User: A lysine on one strand of my target sits where both chains of an antibody Fv meet it. The target is the protease stability complex PrcB-like protein from Orenia, possibly just one domain.

Target sequence: MKSKITLMLLLFLLLTGCNQNLLQEGELLYKNTEDLKGEWQESNYPEDSRFVLIDDKNLDQFQEELRGVKGLRLDDQLAIYITLGERPSGGYGIQIKQVRKKDNKLLVVVKAVGPEPTDVVTQIITYPYDIVKLPLEELGKIKKVIFISEKGNKLREKNL

Starting Fv: VH: EVQLLESGPGLVKPSQTLSLTCTVSGGSIDSSPYSISWIRQHPGKGLEWIGYIDKDGDTGYNPSLKSRVAMSVDTSKNQFSLTLSSVTAADTAVYYCAREDDDYDKFDIWGQGTLVTVSS VL: DIQMTQSPSSLSASVGDRVTIACRASQSVLDSVNWYQQKPGKAPKLLIYAASNLQSGVPSRFSGSGSGTDFTLTISSVRPEDFATYFCQQSLLSPSTFGQGTKVDIK

What holds them together?

Reply: Every structure and binding effect here is computed, not measured. Numbering runs sequentially along each chain. That lysine, target Lys105, hydrogen-bonds to the light-chain backbone and forms a salt bridge with heavy-chain Asp105. Other binder aspartates pair with target Lys141, Lys143, Lys144 and Lys154, while light-chain leucines rest against target Leu22 and Lys102. Each trial is compared with the parent, the best design so far.

User: What does heavy-chain Asp103→Arg with light-chain Leu92→Met do?

Reply: It is predicted to weaken binding greatly. In the parent, Asp103 in CDR-H3 hydrogen-bonds to target Lys144 and Asn159, and Leu92 in CDR-L3 touches target Leu22. The variant has no reliable placement. Arginine may be repelled by the lysines, but neither substitution is tested alone.

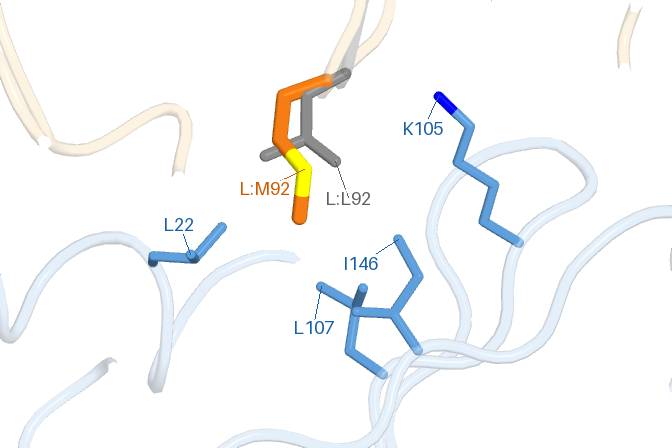
Light-chain Leu92→Met near target Leu22 and Lys105, with the old side chain gray, the new one orange and target residues blue. Each close-up shows one of several predicted models, with close polar atoms joined by dashes; the text goes by what most predictions agree on, which may be fewer bonds.

User: And heavy-chain Asp103→Asn with light-chain Leu93→Trp?

Reply: This comes out far ahead in the prediction and becomes the parent. Asn103 keeps the backbone hydrogen bond to target Lys144. Leu93 touches target Glu25 and Lys102, whereas tryptophan also reaches target Asp103 and Leu107. Its broad ring plausibly covers more surface, though the pair shares the credit.

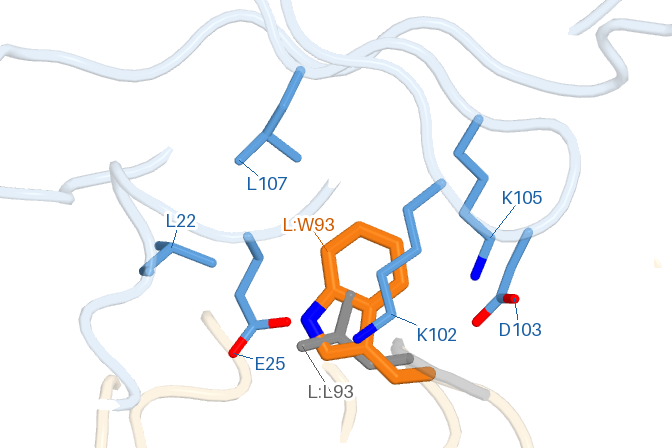
Light-chain Leu93→Trp among target Glu25, Lys102, Asp103 and Leu107.

User: What about heavy-chain Tyr52→Thr/Asp105→Tyr with light-chain Asp31→Pro/Ser94→Gly?

Reply: The modelled interaction gets much weaker. The Fv binds in a different place, with Tyr105 against target Gly71 and Arg73. Gone are the salt bridges from Asp105 to target Lys105 and Lys144 and from Asp31 to target Lys154, which may have anchored the original arrangement.

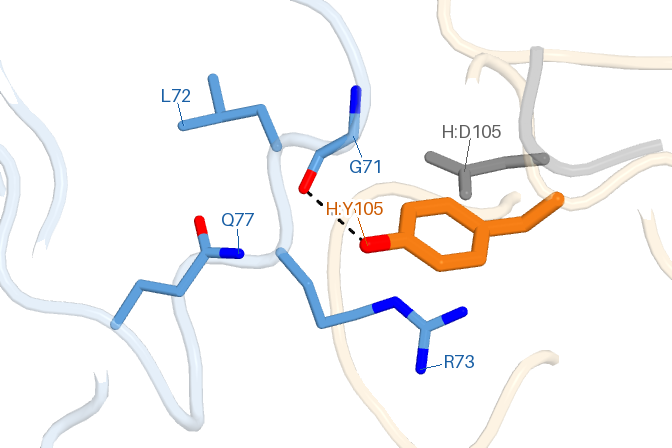
Heavy-chain Asp105→Tyr near target Gly71 and Arg73, with the old binder laid onto the new pose.

User: How does heavy-chain Asp102→Phe/Asn103→Asp with light-chain Ser91→Ala/Trp93→Asp fare?

Reply: It falls far behind in the prediction, with no dependable bound structure. Asp102 can no longer supply its salt bridge to target Lys143, and a small acid replaces the tryptophan beside target Glu25 and Asp103. Lost packing and charge repulsion there are plausible causes, but the substitutions cannot be separated.

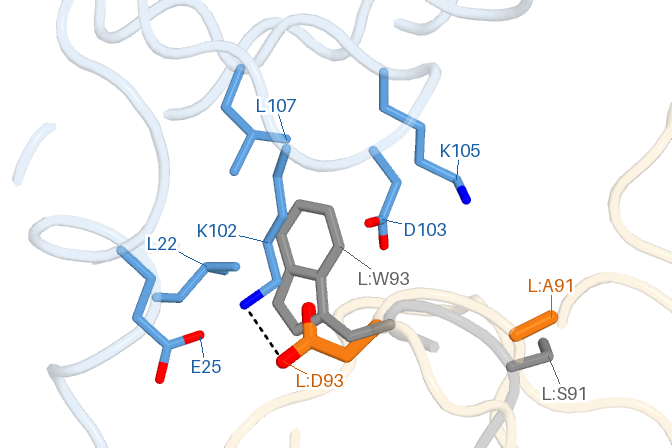
Light-chain Ser91→Ala/Trp93→Asp near target Glu25, Lys102, Asp103 and Leu107.

User: What happens with heavy-chain Asp105→Glu and light-chain Leu30→Phe?

Reply: The pair is predicted to weaken binding. Glu105 keeps the salt bridges, and Phe30 in CDR-L1 keeps leucine's contacts with target Leu22, Ile146 and Ile148 while adding Lys154. However, light-chain Gln27 and Ser91 lose their hydrogen bonds to target Glu25 and Lys105. The larger side chains may nudge their neighbours out of position.

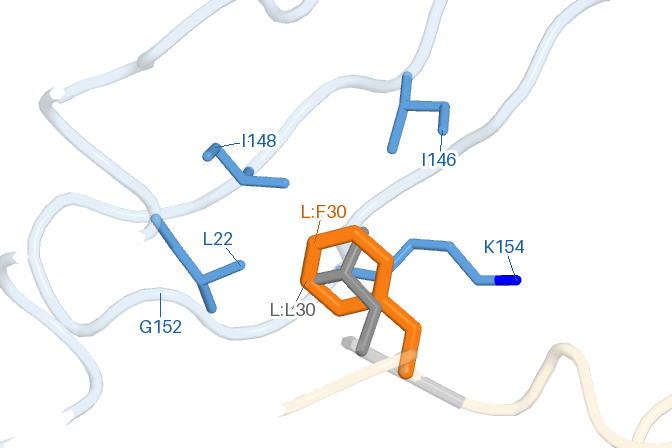
Light-chain Leu30→Phe beside target Leu22, Ile146, Ile148 and Lys154.

User: And heavy-chain Asp54→Glu/Tyr104→Asp with light-chain Ser91→Ala/Ser94→Phe?

Reply: The modelled interaction gets stronger, and this becomes the parent. The longer Glu54 in CDR-H2 reaches target Lys143 as well as Lys141, although heavy-chain Asp58 loses its bridge to Lys141. Phe94 keeps the backbone hydrogen bond to target Asp103 and lays its ring against that residue and Asn104. Ala91 and Asp104 only graze the target, so the added reach and packing seem the likelier contributors.

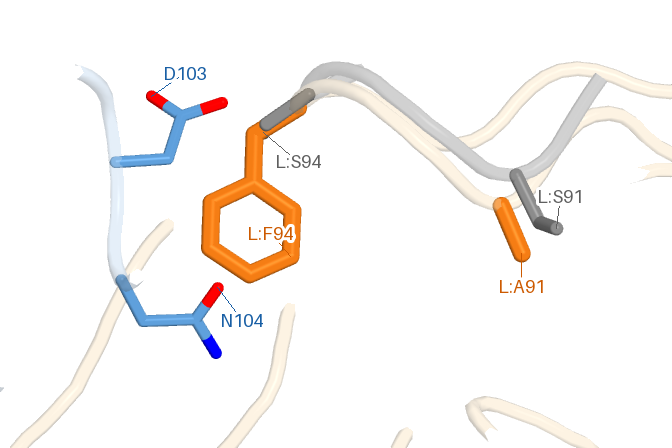
Light-chain Ser91→Ala/Ser94→Phe with target Asp103 and Asn104.

User: What of heavy-chain Asp58→Thr with light-chain Trp93→Gln?

Reply: The prediction puts it far behind. Position 58 only brushes target Lys141 either way. Gln93 gains a hydrogen bond to target Glu25 but gives up tryptophan's contacts with target Asp103, Lys105 and Leu107, and the Fv shifts. A polar contact seems a poor exchange for the ring's coverage.

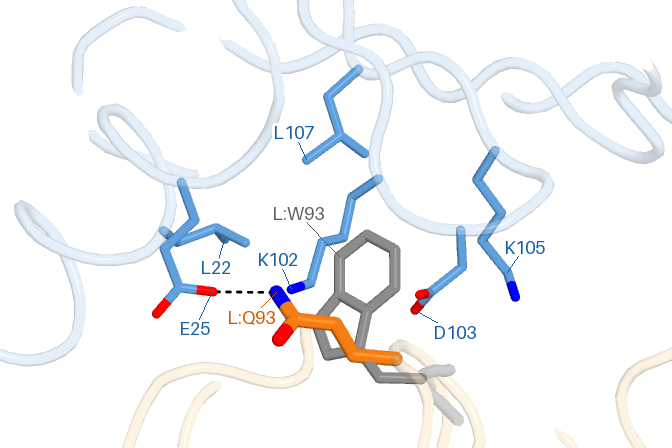
Light-chain Trp93→Gln among target Glu25, Lys102, Lys105 and Leu107.

User: How about heavy-chain Glu100→Leu/Asp102→Phe?

Reply: This is predicted to strengthen binding and is carried forward as the parent. Phe102 trades the salt bridge with target Lys143 for packing against it, plus a backbone hydrogen bond to target Lys144. Lysine's long hydrocarbon stem can accommodate a ring. Position 100 makes no lasting target contact before or after, but could contribute indirectly.

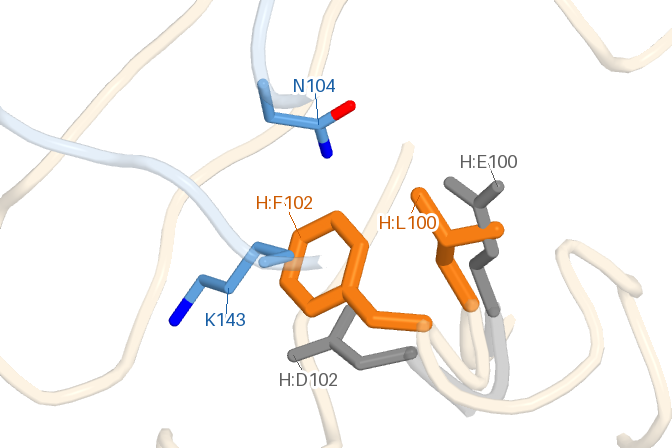
Heavy-chain Glu100→Leu/Asp102→Phe with target Asn104 and Lys143.

User: And heavy-chain Asn103→Ser/Asp105→Ser with light-chain Leu30→Asn/Leu92→Val?

Reply: The modelled interaction gets far weaker, and no convincing complex emerges. Ser105 cannot form aspartate's salt bridges, and Asn30 puts a polar group where leucine meets the target's hydrophobic patch. Either could be costly, as could shortening the other side chains.

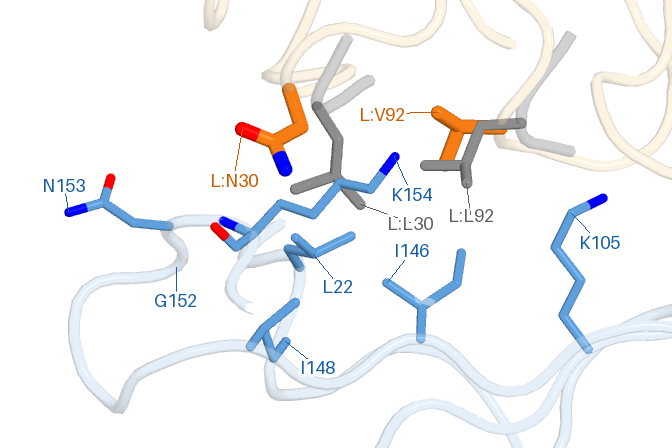
Light-chain Leu30→Asn/Leu92→Val near target Leu22, Lys105, Ile146 and Ile148, with the variant laid onto the earlier design's pose.

User: What does heavy-chain Phe102→Tyr/Asp104→Leu do?

Reply: Predicted binding is essentially unchanged, so the parent stays. Tyr102 reproduces phenylalanine's contacts with target Lys143 and Lys144. Position 104 hardly meets the target as either residue, which may explain its tolerance.

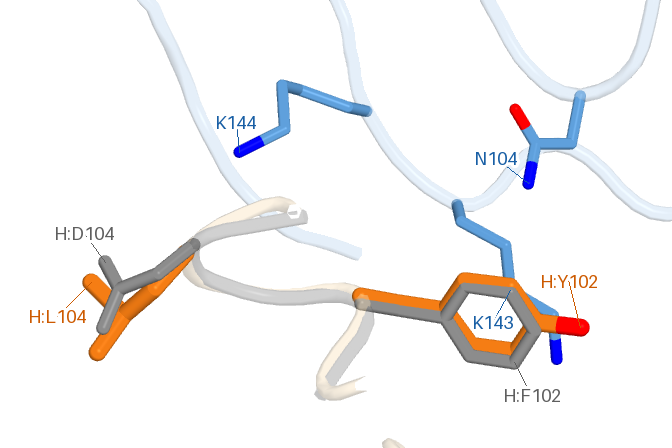
Heavy-chain Phe102→Tyr/Asp104→Leu beside target Lys143 and Lys144.

User: And heavy-chain Phe102→Tyr/Asn103→Tyr?

Reply: It comes out level in the prediction, and the parent is kept. Tyr102 still lies against target Lys143, though without the backbone bond to Lys144. Tyr103 loses the hydrogen bond to target Asn159 but keeps touching it and retains its own backbone bond to Lys144. That backbone contact may matter more than the particular side chain.

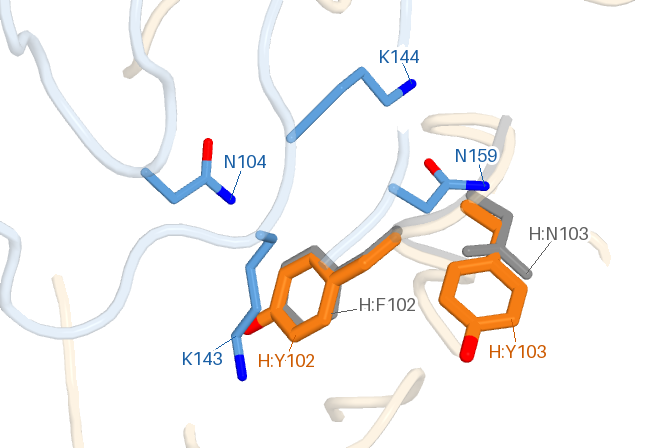
Heavy-chain Phe102→Tyr/Asn103→Tyr near target Lys143, Lys144 and Asn159.

User: What about heavy-chain Phe102→Asp/Asn103→Asp with light-chain Trp93→Leu/Phe94→Ser?

Reply: Restoring these starting residues is predicted to weaken binding. Asp102 regains its salt bridge with target Lys143, but Leu93 no longer covers target Asp103, Lys105 or Leu107, and Ser94 loses the ring's packing on target Asp103 and Asn104. The recovered charge pairing apparently does not make up for the lost surface.

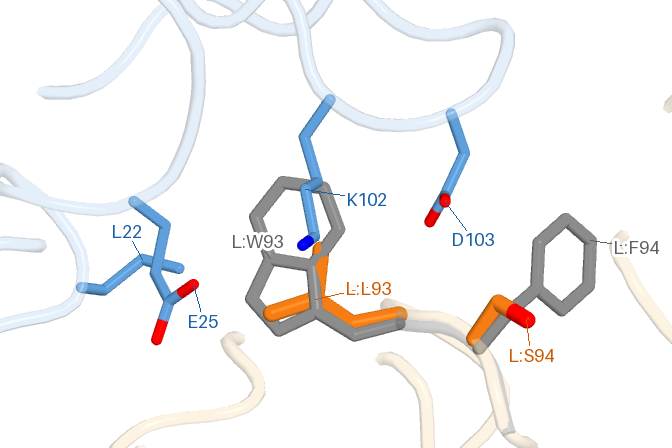
Light-chain Trp93→Leu/Phe94→Ser near target Glu25, Lys102 and Asp103, with the old binder laid onto the new pose.

User: How does heavy-chain Glu54→Tyr/Asp58→Gln/Asn103→His with light-chain Phe94→Lys fare?

Reply: It comes out far behind in the prediction, without a trustworthy placement. In the parent, Glu54 and Asp58 pair with target Lys143 and Lys141. Removing both acids while swapping a ring for lysine probably suits this positive surface poorly. The histidine's own effect is unclear.

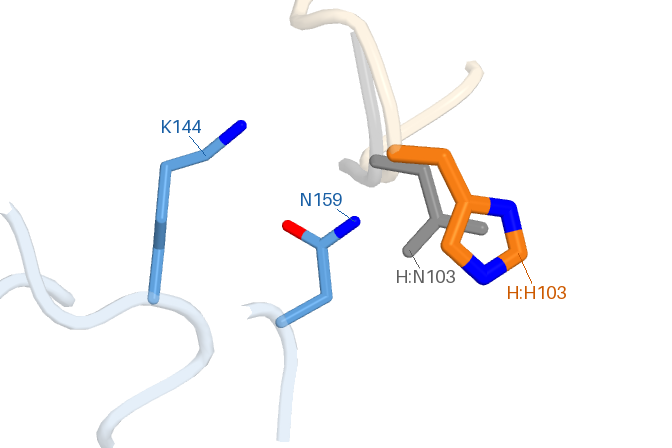
Heavy-chain Asn103→His near target Lys144 and Asn159, with the variant laid onto the earlier design's pose.

User: And heavy-chain Glu54→Ile/Thr59→Ile/Asn103→Gln with light-chain Leu30→Glu?

Reply: Binding is predicted to weaken sharply, and the complex is too uncertain to read contacts from. Ile54 cannot form a salt bridge with target Lys143, and Glu30 would push a charge against target Leu22, Ile146 and Ile148. Both are plausible penalties, whereas Thr59 has no regular target contact to lose.

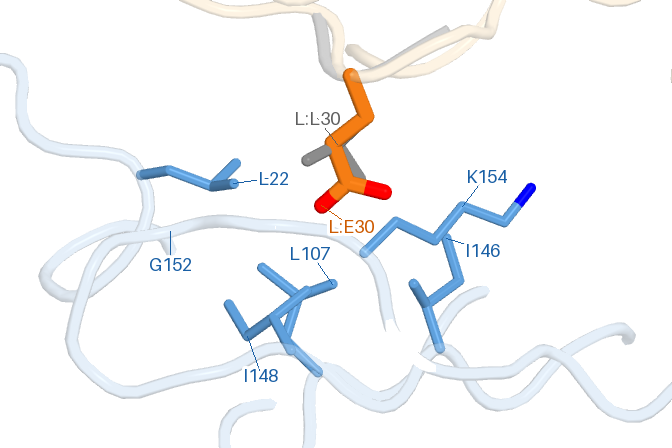
Light-chain Leu30→Glu near target Leu22, Ile146 and Ile148, with the variant laid onto the earlier design's pose.

User: What happens with heavy-chain Glu54→Val/Asp58→Phe and light-chain Asp31→Ile/Leu92→Phe?

Reply: The modelled interaction gets much weaker, with no credible binding arrangement. Hydrophobic residues replace the acidic partners of target Lys141, Lys143 and Lys154, and Phe92 adds bulk beside target Lys105. Losing so much charge complementarity is a likely cause.

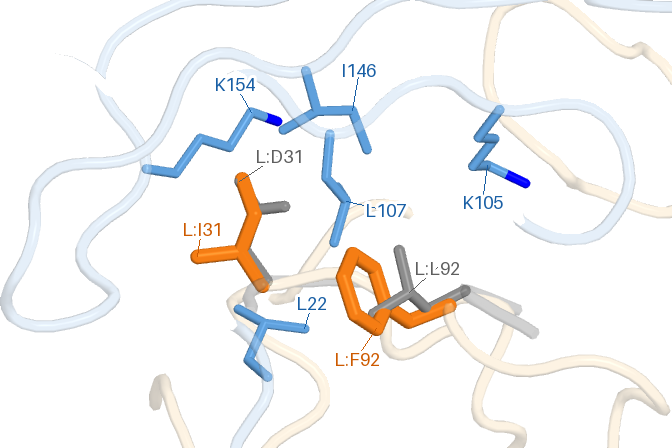
Light-chain Asp31→Ile/Leu92→Phe near target Leu22, Lys105 and Lys154, with the variant laid onto the earlier design's pose.

User: Which design is best overall?

Reply: The one carrying heavy-chain Asp54→Glu/Glu100→Leu/Asp102→Phe/Asp103→Asn/Tyr104→Asp and light-chain Ser91→Ala/Leu93→Trp/Ser94→Phe. It comes out far ahead of the start in the prediction, with a confidently modelled interface.

Its sequence: VH: EVQLLESGPGLVKPSQTLSLTCTVSGGSIDSSPYSISWIRQHPGKGLEWIGYIEKDGDTGYNPSLKSRVAMSVDTSKNQFSLTLSSVTAADTAVYYCARLDFNDDKFDIWGQGTLVTVSS VL: DIQMTQSPSSLSASVGDRVTIACRASQSVLDSVNWYQQKPGKAPKLLIYAASNLQSGVPSRFSGSGSGTDFTLTISSVRPEDFATYFCQQALWFPSTFGQGTKVDIK

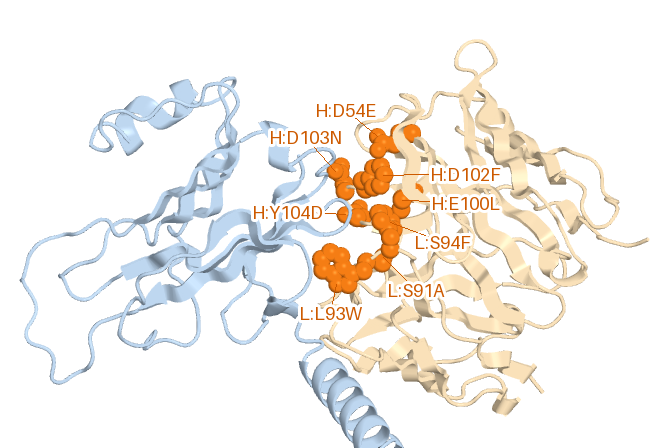
The whole final complex, with the target pale blue, the binder pale orange and side chains that differ from the start as orange spheres.

User: So what does this target want from a binder?

Reply: The predictions favor aromatic packing combined with well-placed acids, though substitutions always come in groups, so individual roles are inferred. On the light chain, they favor tryptophan at 93 across target Lys102, Asp103, Lys105 and Leu107, phenylalanine at 94 against target Asp103 and Asn104, and leucine at 30 on the hydrophobic patch. Leu92 and Asp31 hold target Lys105 and Lys154.

On the heavy chain, they favor phenylalanine or tyrosine at 102 against target Lys143, asparagine or tyrosine at 103 with its backbone bonded to target Lys144, and aspartate at 105 between target Lys105 and Lys144. Acids at 54 and 58 pair with target Lys143 and Lys141, while 104 appears tolerant.

The combinations to avoid, by these predictions, strip several acids at once, add positive charge near the lysines, shrink light-chain Trp93, or put a polar residue in place of light-chain Leu30.